# Side-chain changes in a minibinder against a UspA domain

The target is a UspA domain-containing protein from Streptosporangiales.

Target sequence: MTILFAFDGSEDARTAIEHAARSLKQEPAVVLSVWEPLLTQMTWAPLATPVPATDPAAEKFEEESEAEQLSRQGADLLRRSGWAEVTARAERNNGPIWATIVDVAEELDASLIVIGSRGLAGARSVLVGSVSDRVLHHAHRPTLVVPPPKKD

Starting binder sequence: PPTEGYPLYAIIEKISDDYYGFYIYNSKTNEFMLALYVKTKIIREAIRTTLKLFGDGIYKIDPNQ

Predicted structure:
């Protein structure tokens, strides 16, 4: 069994890892951070500045390196919670972020997807963000949504 | 100890024809902790999935009616 944790470095994602790690039966885990090249990001800004300084043909995109670092941060959070088998993974996004998460979950045959919530906490009805909502409806596998932390 | 924590309980709810939701609470504080969504039409499959994922971390699943 493999558990897929979506991690973007946000407080919601950090809370999701911490709560899930304390609650779930421990299984092999993959922490996934999604990235896309800066040049791709600029194609939707029609009055944007000229060609970016970053060369998309370079050996490695800065965005890829940043995603690798984020996924390692998430993996370290899991390991600090006592999880033994944790893999950090950066994945290039070519469409909506939720679709990349679903595609990786299918590749891994994940038994569970864990994501943070963007919505009300403390209610029986949890309001999910657009990414988590799309994952819920498209992944065809159990999805754990973790509410944002309470302020103390 | 890898999974030693507080005992959890879950309240199961039918969300739609294809979904069950498990709202998971800390039994000491009654604080809402997690929501698990399982895509299935069969309640026994939803419960089995939840117990497999959480092991003995959930001691009770209650269909709050």
């Amino acid at each position: 069994m493999t558990i897929l944790f979506a991690f973007d470095g946000s407080e919601d994602a950090r809370t999701a890892i911490e709560h899930a790690a304390r609650s779930l039966k421990q299984e092999p885990a993959v922490v996934l951070s999604v990235w896309e090249p800066l040049l791709t990001q600029m194609t939707w800004a029609p009055l944007a500045t000229p060609v970016p300084a970053t060369d998309p043909a370079a050996e490695k995109f800065e965005e890829e390196s940043e995603a690798e670092q984020l996924s390692r941060q998430g993996a370290d959070l899991l390991r600090r919670s006592g999880w033994a088998e944790v893999t950090a993974r950066a994945e290039r996004n070519n469409g909506p972020i939720w679709a990349t998460i679903v595609d990786v979950a299918e590749e891994l045959d994940a038994s569970l997807i864990v994501i943070g919530s963007r919505g009300l906490a403390g209610a029986r009805s949890v309001l999910v963000g657009s990414v988590s909502d799309r994952v819920l409806h498209h992944a065809h596998r159990p999805t754990l949504v973790v509410p944002p932390p309470k302020k103390d | 100890p890898p999974t030693e924590g507080y005992p959890l309980y879950a309240i199961i709810e039918k969300i739609s024809d294809d979904y069950y939701g498990f709202y998971i609470y800390n039994s000491k504080t009654n604080e809402f902790m997690l929501a698990l969504y399982v895509k299935t039409k069969i309640i026994r499959e939803a419960i089995r999935t939840t117990l497999k994922l959480f092991g003995d971390g959930i001691y009770k699943i209650d269909p709050n009616q």

All structures and changes in binding described here are computed, not measured in the lab.

## The paired strand and its surroundings

The first design makes the binder changes I12L, Y19M and L34M, and its predicted affinity is level with that of the starting binder, which serves as the reference. Met34 lies on the binder's third strand, which pairs with a target strand, and covers target His19, Leu144 and Val146 just as leucine does. On the second strand, Met19 still rests against target Leu136 and His137 but gives up tyrosine's hydrogen bond to the Leu136 backbone. Position 12 has no lasting contact either way.

Elsewhere, binder Leu36 and Val38 gain contact with target Pro142, while binder Leu8, Lys39 and Thr49 each lose an interaction. These gains and losses may cancel, and the reference stays.

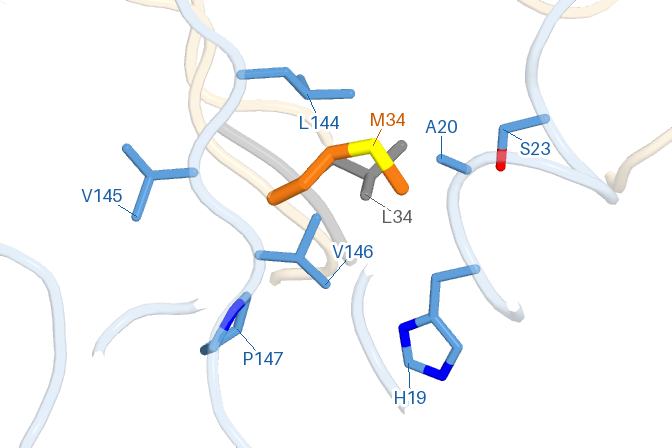
L34M is shown among target His19, Ser23, Leu144 and Val146, with the old side chain gray, the new one orange and target residues blue. Dashes in these pictures mark polar contacts in a single prediction; the discussion ignores those that don't recur across predictions.

Should the binder carry L8F, L36E and F54E, its affinity is predicted to fall steeply. In the reference, binder Leu8 touches target Ser23, Leu36 lies against target Leu144, and Phe54 reaches from the binder's helix to target Ser23, Leu24 and Leu144. The design has no reliable bound structure, so only these old contacts offer a clue. Two glutamates would face a largely nonpolar patch, where burying charge is probably costly.

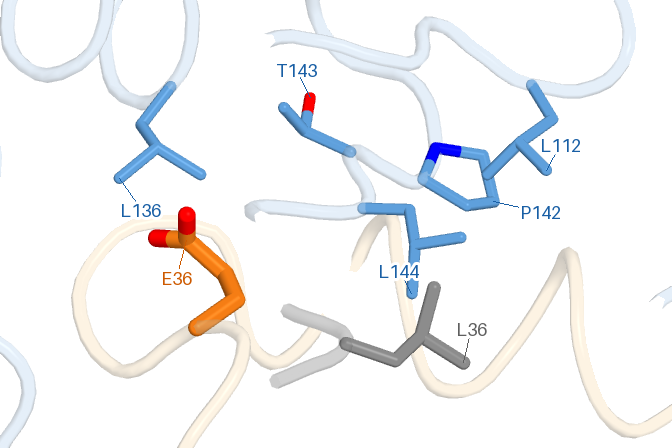
L36E is shown beside target Leu112, Pro142 and Leu144.

For Y6H, Y23F and K41T together, predicted binding points sharply downward, and the binder cannot be placed with confidence. In the reference, binder loop residues Tyr6 and Lys41 make no consistent contact, and Tyr23 on the second strand only grazes target Val126. Such sparse contacts do not explain the loss.

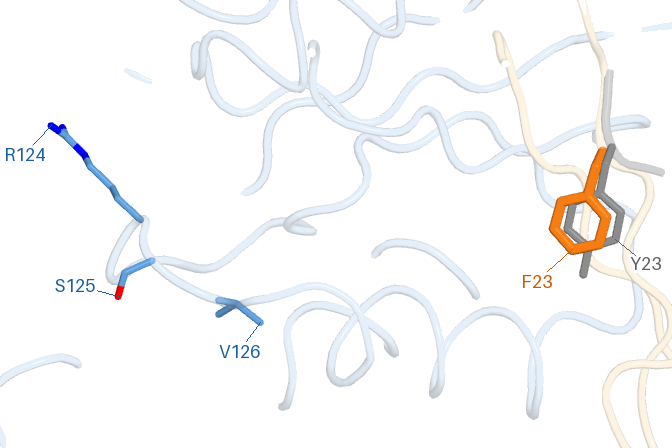
Y23F is shown near target Arg124, Ser125 and Val126.

Binding after T3Y, M33Y and Y37L is tentatively predicted to be much reduced, with no dependable complex. In the reference, binder Tyr37 lays its ring against target Leu136 and Val145 while its backbone pairs with target Thr143. Binder Met33 touches target His19, and Thr3 has no stable partner. Leucine could keep the backbone bond but might not replace the ring's broad surface, although the bulkier residue at position 33 may also contribute.

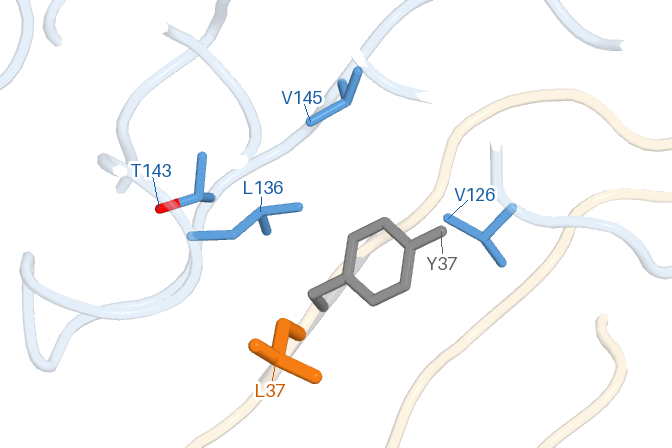
Y37L is shown with target Val126, Leu136, Thr143 and Val145.

If P2L, Y37Q and N64I are made, binding is expected to be far poorer, and the bound arrangement is again uncertain. Binder Pro2 and Asn64 are loop residues without regular target contacts, so suspicion falls on position 37. Glutamine's polar amide seems a poor substitute for a ring lying on leucine and valine, though the change is not tested alone.

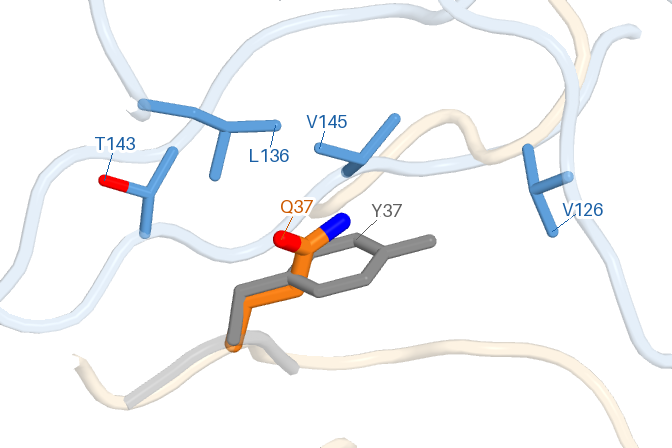
Y37Q is shown among target Val126, Leu136, Thr143 and Val145.

The design with L36I, L53F and F54K registers a large drop in predicted affinity and has no trustworthy placement. In the reference, binder Leu53 fits against target Leu112 and Pro142 and forms a backbone hydrogen bond with target Lys25, while binder Leu36 and Phe54 share target Leu144. Lysine brings a charge into this nonpolar cluster, and the other two changes alter its shape. Any of the three could disturb it.

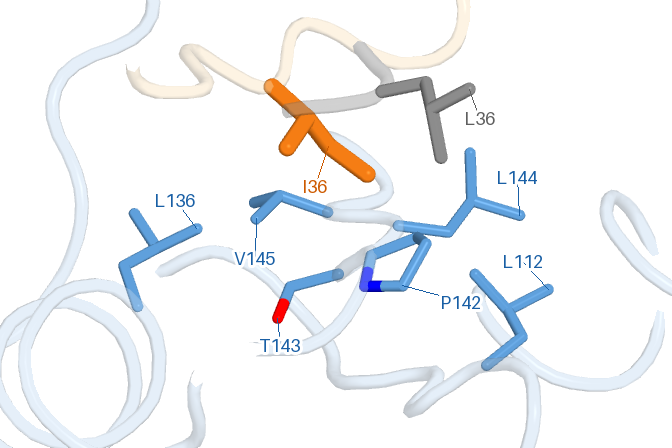
L36I is shown beside target Leu112, Pro142, Thr143 and Leu144.

## The third strand and the loop before it

Should the binder carry E31I and N64V, its computed affinity falls a long way, and no convincing complex forms. In the reference, binder Glu31 only brushes target Lys150, and Asn64 has no steady partner. Removing an acid near a lysine could weaken an attraction, but the contacts hardly account for so large an effect.

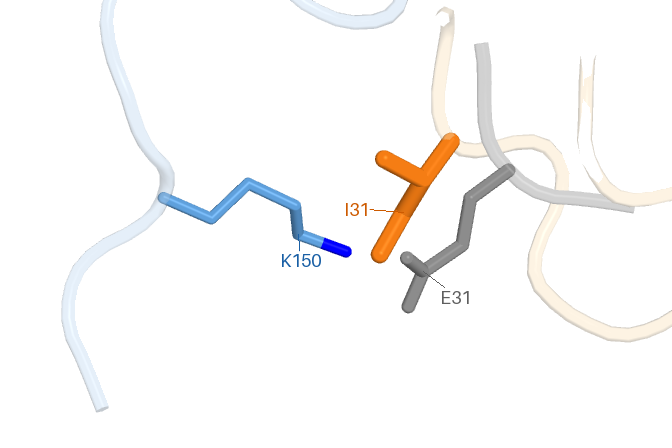
E31I is shown near target Lys150.

For M33I, A35W and K52Y, predicted binding moves in neither direction. Binder Ile33 keeps the contact with target His19. Trp35 retains alanine's backbone hydrogen bond to target Val145 and adds packing against that residue. On the helix, Tyr52 stays against target Met1 and adds packing and a hydrogen bond with target Lys25. There appears to be room for larger side chains here, but the added contacts bring no net predicted benefit, and the changes are not kept.

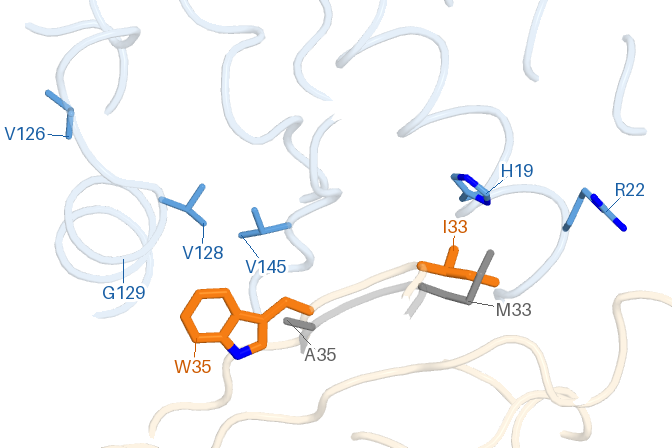
A35W and M33I are shown with target His19, Arg22, Val126 and Val145.

Binding after L36I and K39M is provisionally modelled as much weaker, with no settled position for the binder. Methionine cannot reproduce the side-chain hydrogen bond from binder Lys39 to target His140. Isoleucine is as nonpolar as leucine but branches closer to the backbone, so it may fit target Leu144 less well. The two effects cannot be separated.

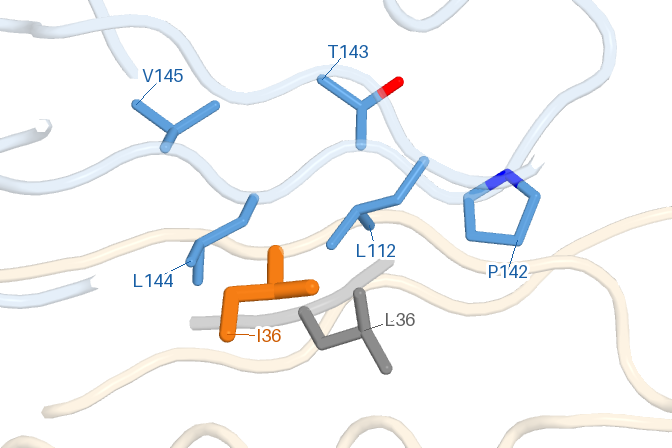
L36I is shown against target Leu112 and the stretch from Pro142 to Val145.

If T3R, L36V and Y37V are made, predicted binding is far poorer, and no reliable complex emerges. Valine generally suits a strand, but it is shorter than either residue it replaces and may fall short of target Leu136, Leu144 and Val145. Binder Thr3 has no stable contact to lose, which makes the strand changes the likelier cause.

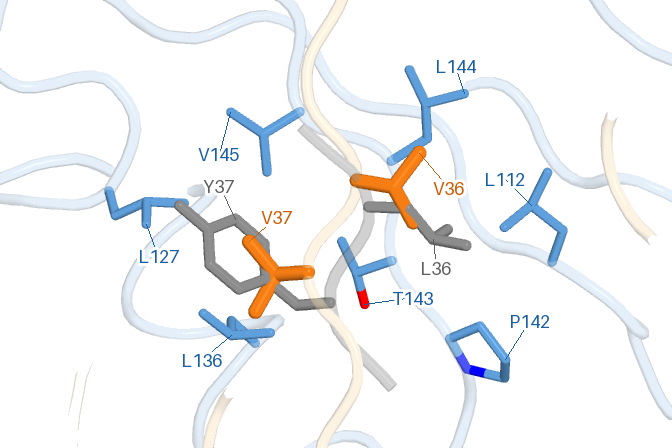
Y37V and L36V are shown with target Leu136, Thr143, Leu144 and Val145.

## The second strand and nearby target loops

The design with Y23F and L34M registers a large rise in predicted affinity. Where binder Tyr23 skims target Val126, Phe23, lacking the hydroxyl, settles against target Arg124. Met34 keeps target His19, Leu144 and Val146 and also reaches Ser23, perhaps because its longer, flexible chain adapts to the space between target helix and strand. Binder Glu31 also closes on target Lys150.

Neither change can take sole credit. L34M appears earlier in a neutral design and Y23F in a much poorer one, so their value seems to depend on the accompanying changes. Both are carried forward in the new reference.

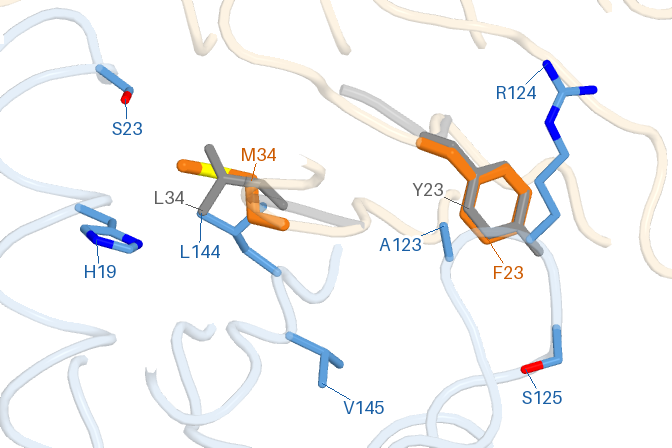
L34M and Y23F are shown with target His19, Ser23, Arg124 and Leu144.

Should this reference take on F32L and I61E, its affinity is expected to fall markedly. Binder Phe32 lies against target Ala123 and Pro147, which the smaller leucine scarcely reaches, and binder Lys39 loses its packing against target His140. Position 61 makes no sustained contact before or after, though a charge on the fourth strand might unsettle the binder's own fold.

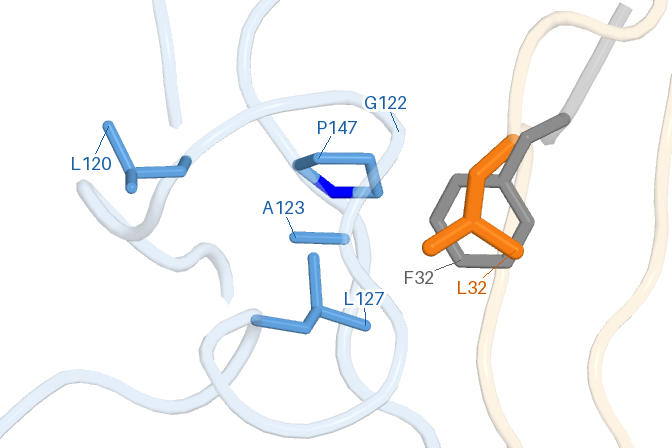
F32L is shown near target Gly122, Ala123 and Pro147.

For P1S, Y19R and E31R, the direction of predicted binding is downward. Binder Arg19 forms a salt bridge with target Asp133 but abandons tyrosine's packing and hydrogen bond at target Leu136. Arg31 trades packing against target Lys150 for a hydrogen bond to its backbone and a salt bridge with target Asp152. Position 1 remains without a steady contact.

Meanwhile, binder Phe32 shifts from target Pro147 toward Arg124 and Val126, and Met34 loses target His19. The new charge pairs apparently fail to repay the disturbed packing.

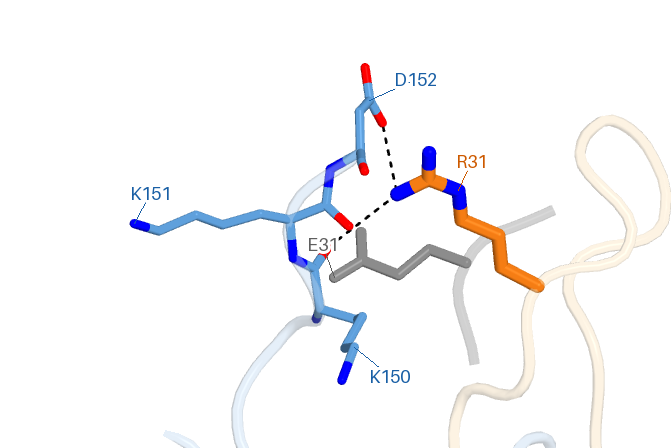
E31R is shown with target Lys150, Lys151 and Asp152.

Binding after F23Q and A35M is tentatively computed to be greatly reduced. Binder Gln23 loses the ring's contact with target Arg124, while Met35 keeps the backbone bond to target Val145 without adding packing. Binder Glu31, Met33 and Lys39 also lose contacts. Since position 35 accepts tryptophan in an earlier design, the missing ring is the more plausible cause, though this is unproven.

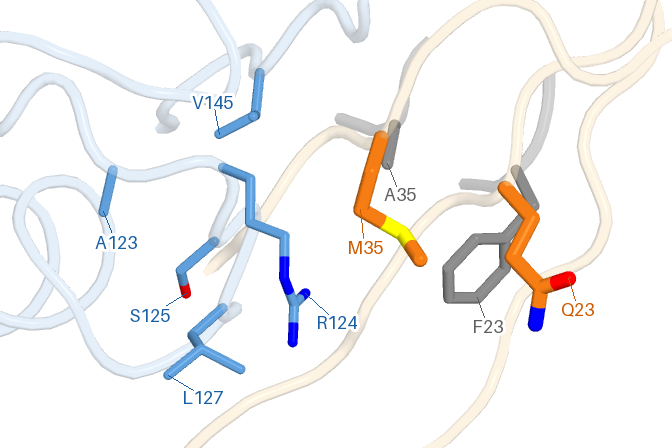
A35M and F23Q are shown with target Ala123, Arg124 and Val145.

## The helix and the residues around target Leu136

If E4Q, L53F and F54I are made, binding is predicted to be much poorer. Binder Phe53 keeps leucine's contacts and adds target Met1 and Ser111. Ile54 still meets target Ser23 and Leu24 but no longer reaches Leu144, and Gln4 loses only a faint touch on target Arg22. One reading is that extra surface at position 53 cannot replace the reach of the ring at position 54.

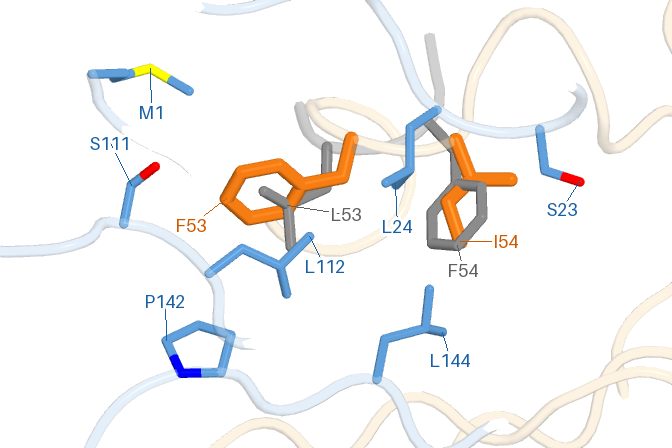
L53F and F54I are shown with target Met1, Ser23, Leu24, Leu112 and Leu144.

The design with Y19M, K52R and K60V registers a rise in predicted affinity. Binder Met19 keeps the packing against target Leu136 without tyrosine's hydrogen bond, suggesting that nonpolar contact is enough there. Arg52 leaves target Met1 and lightly touches Lys25, Glu27 and Ser111, while position 60 has no steady contact either way. Binder Lys39 switches from target His140 to a hydrogen bond with the His137 backbone.

These contacts do not clearly explain the gain, and Y19M also appears in the neutral first design. All three changes pass into the new reference.

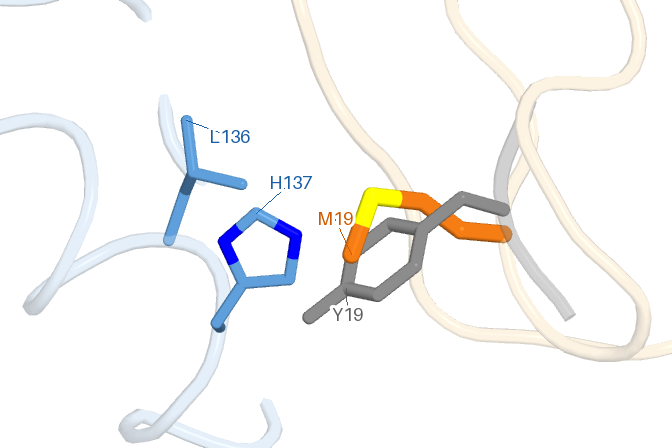
Y19M is shown beside target Leu136 and His137.

Should the binder carry F32Y, L36K and Y37M, its modelled affinity drops sharply, leaving no credible bound structure. In the reference, binder Phe32 covers target Pro147, Leu36 meets target Leu144, and Tyr37 spans target Val126, Leu136 and Val145. Adding a hydroxyl, introducing a charge and removing a ring probably disrupts this nonpolar packing, though each change's share is unknown. The reference stays.

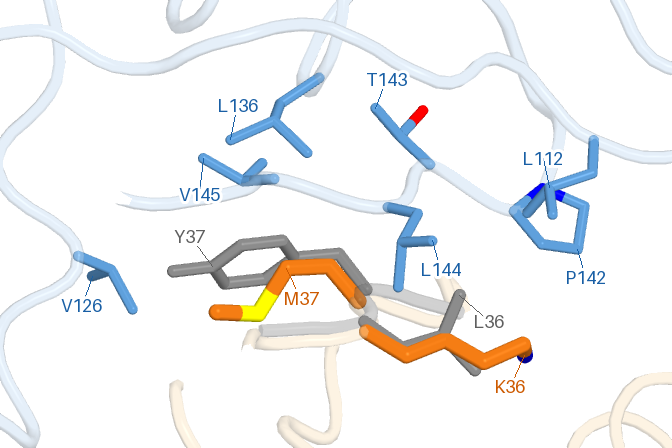
Y37M and L36K are shown with target Val126, Leu136, Leu144 and Val145.

## The interface as a whole

The best design combines Y23F and L34M with Y19M, K52R and K60V. It is predicted to bind far better than the start, with a confidently modelled interface.

Final binder sequence: PPTEGYPLYAIIEKISDDMYGFFIYNSKTNEFMMALYVKTKIIREAIRTTLRLFGDGIYVIDPNQ

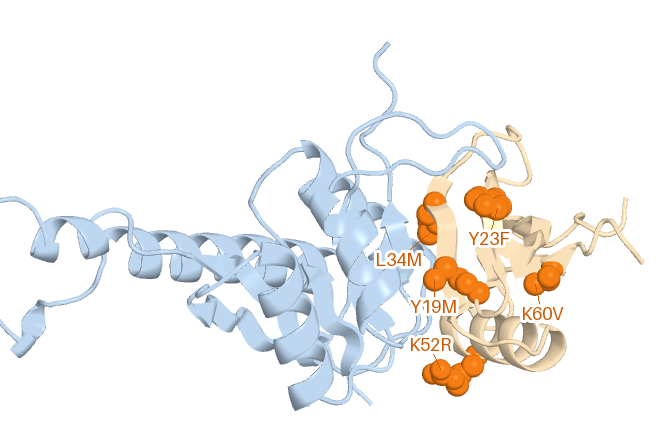
The whole final complex is shown with the target pale blue, the binder pale orange and the side chains that differ from the start as orange spheres.

The predictions favor a binder strand that pairs with target Val145 and Thr143 through the backbones of positions 35 and 37, surrounded by nonpolar side chains. Binder Met34, Leu36 and Phe54 converge on target Leu144, Tyr37 and Met19 cover target Leu136, and Leu53 meets target Leu112 while bonding to the backbone of target Lys25. Toward the target's loops, they favor phenylalanine at binder positions 23 and 32, which in the final complex touch target Val126 and Pro147. Polar links run from binder Lys39 to the target His137 backbone and from binder Glu13 to target Arg124.

The predictions disfavor designs that put charge at positions 36 or 54, reshape Leu36 even conservatively, or remove the rings at 23, 32, 37 or 54. Because the changes come in groups, these preferences are inferences, but overall they favor preserving the fitted nonpolar contacts over adding bulk or salt bridges at their expense.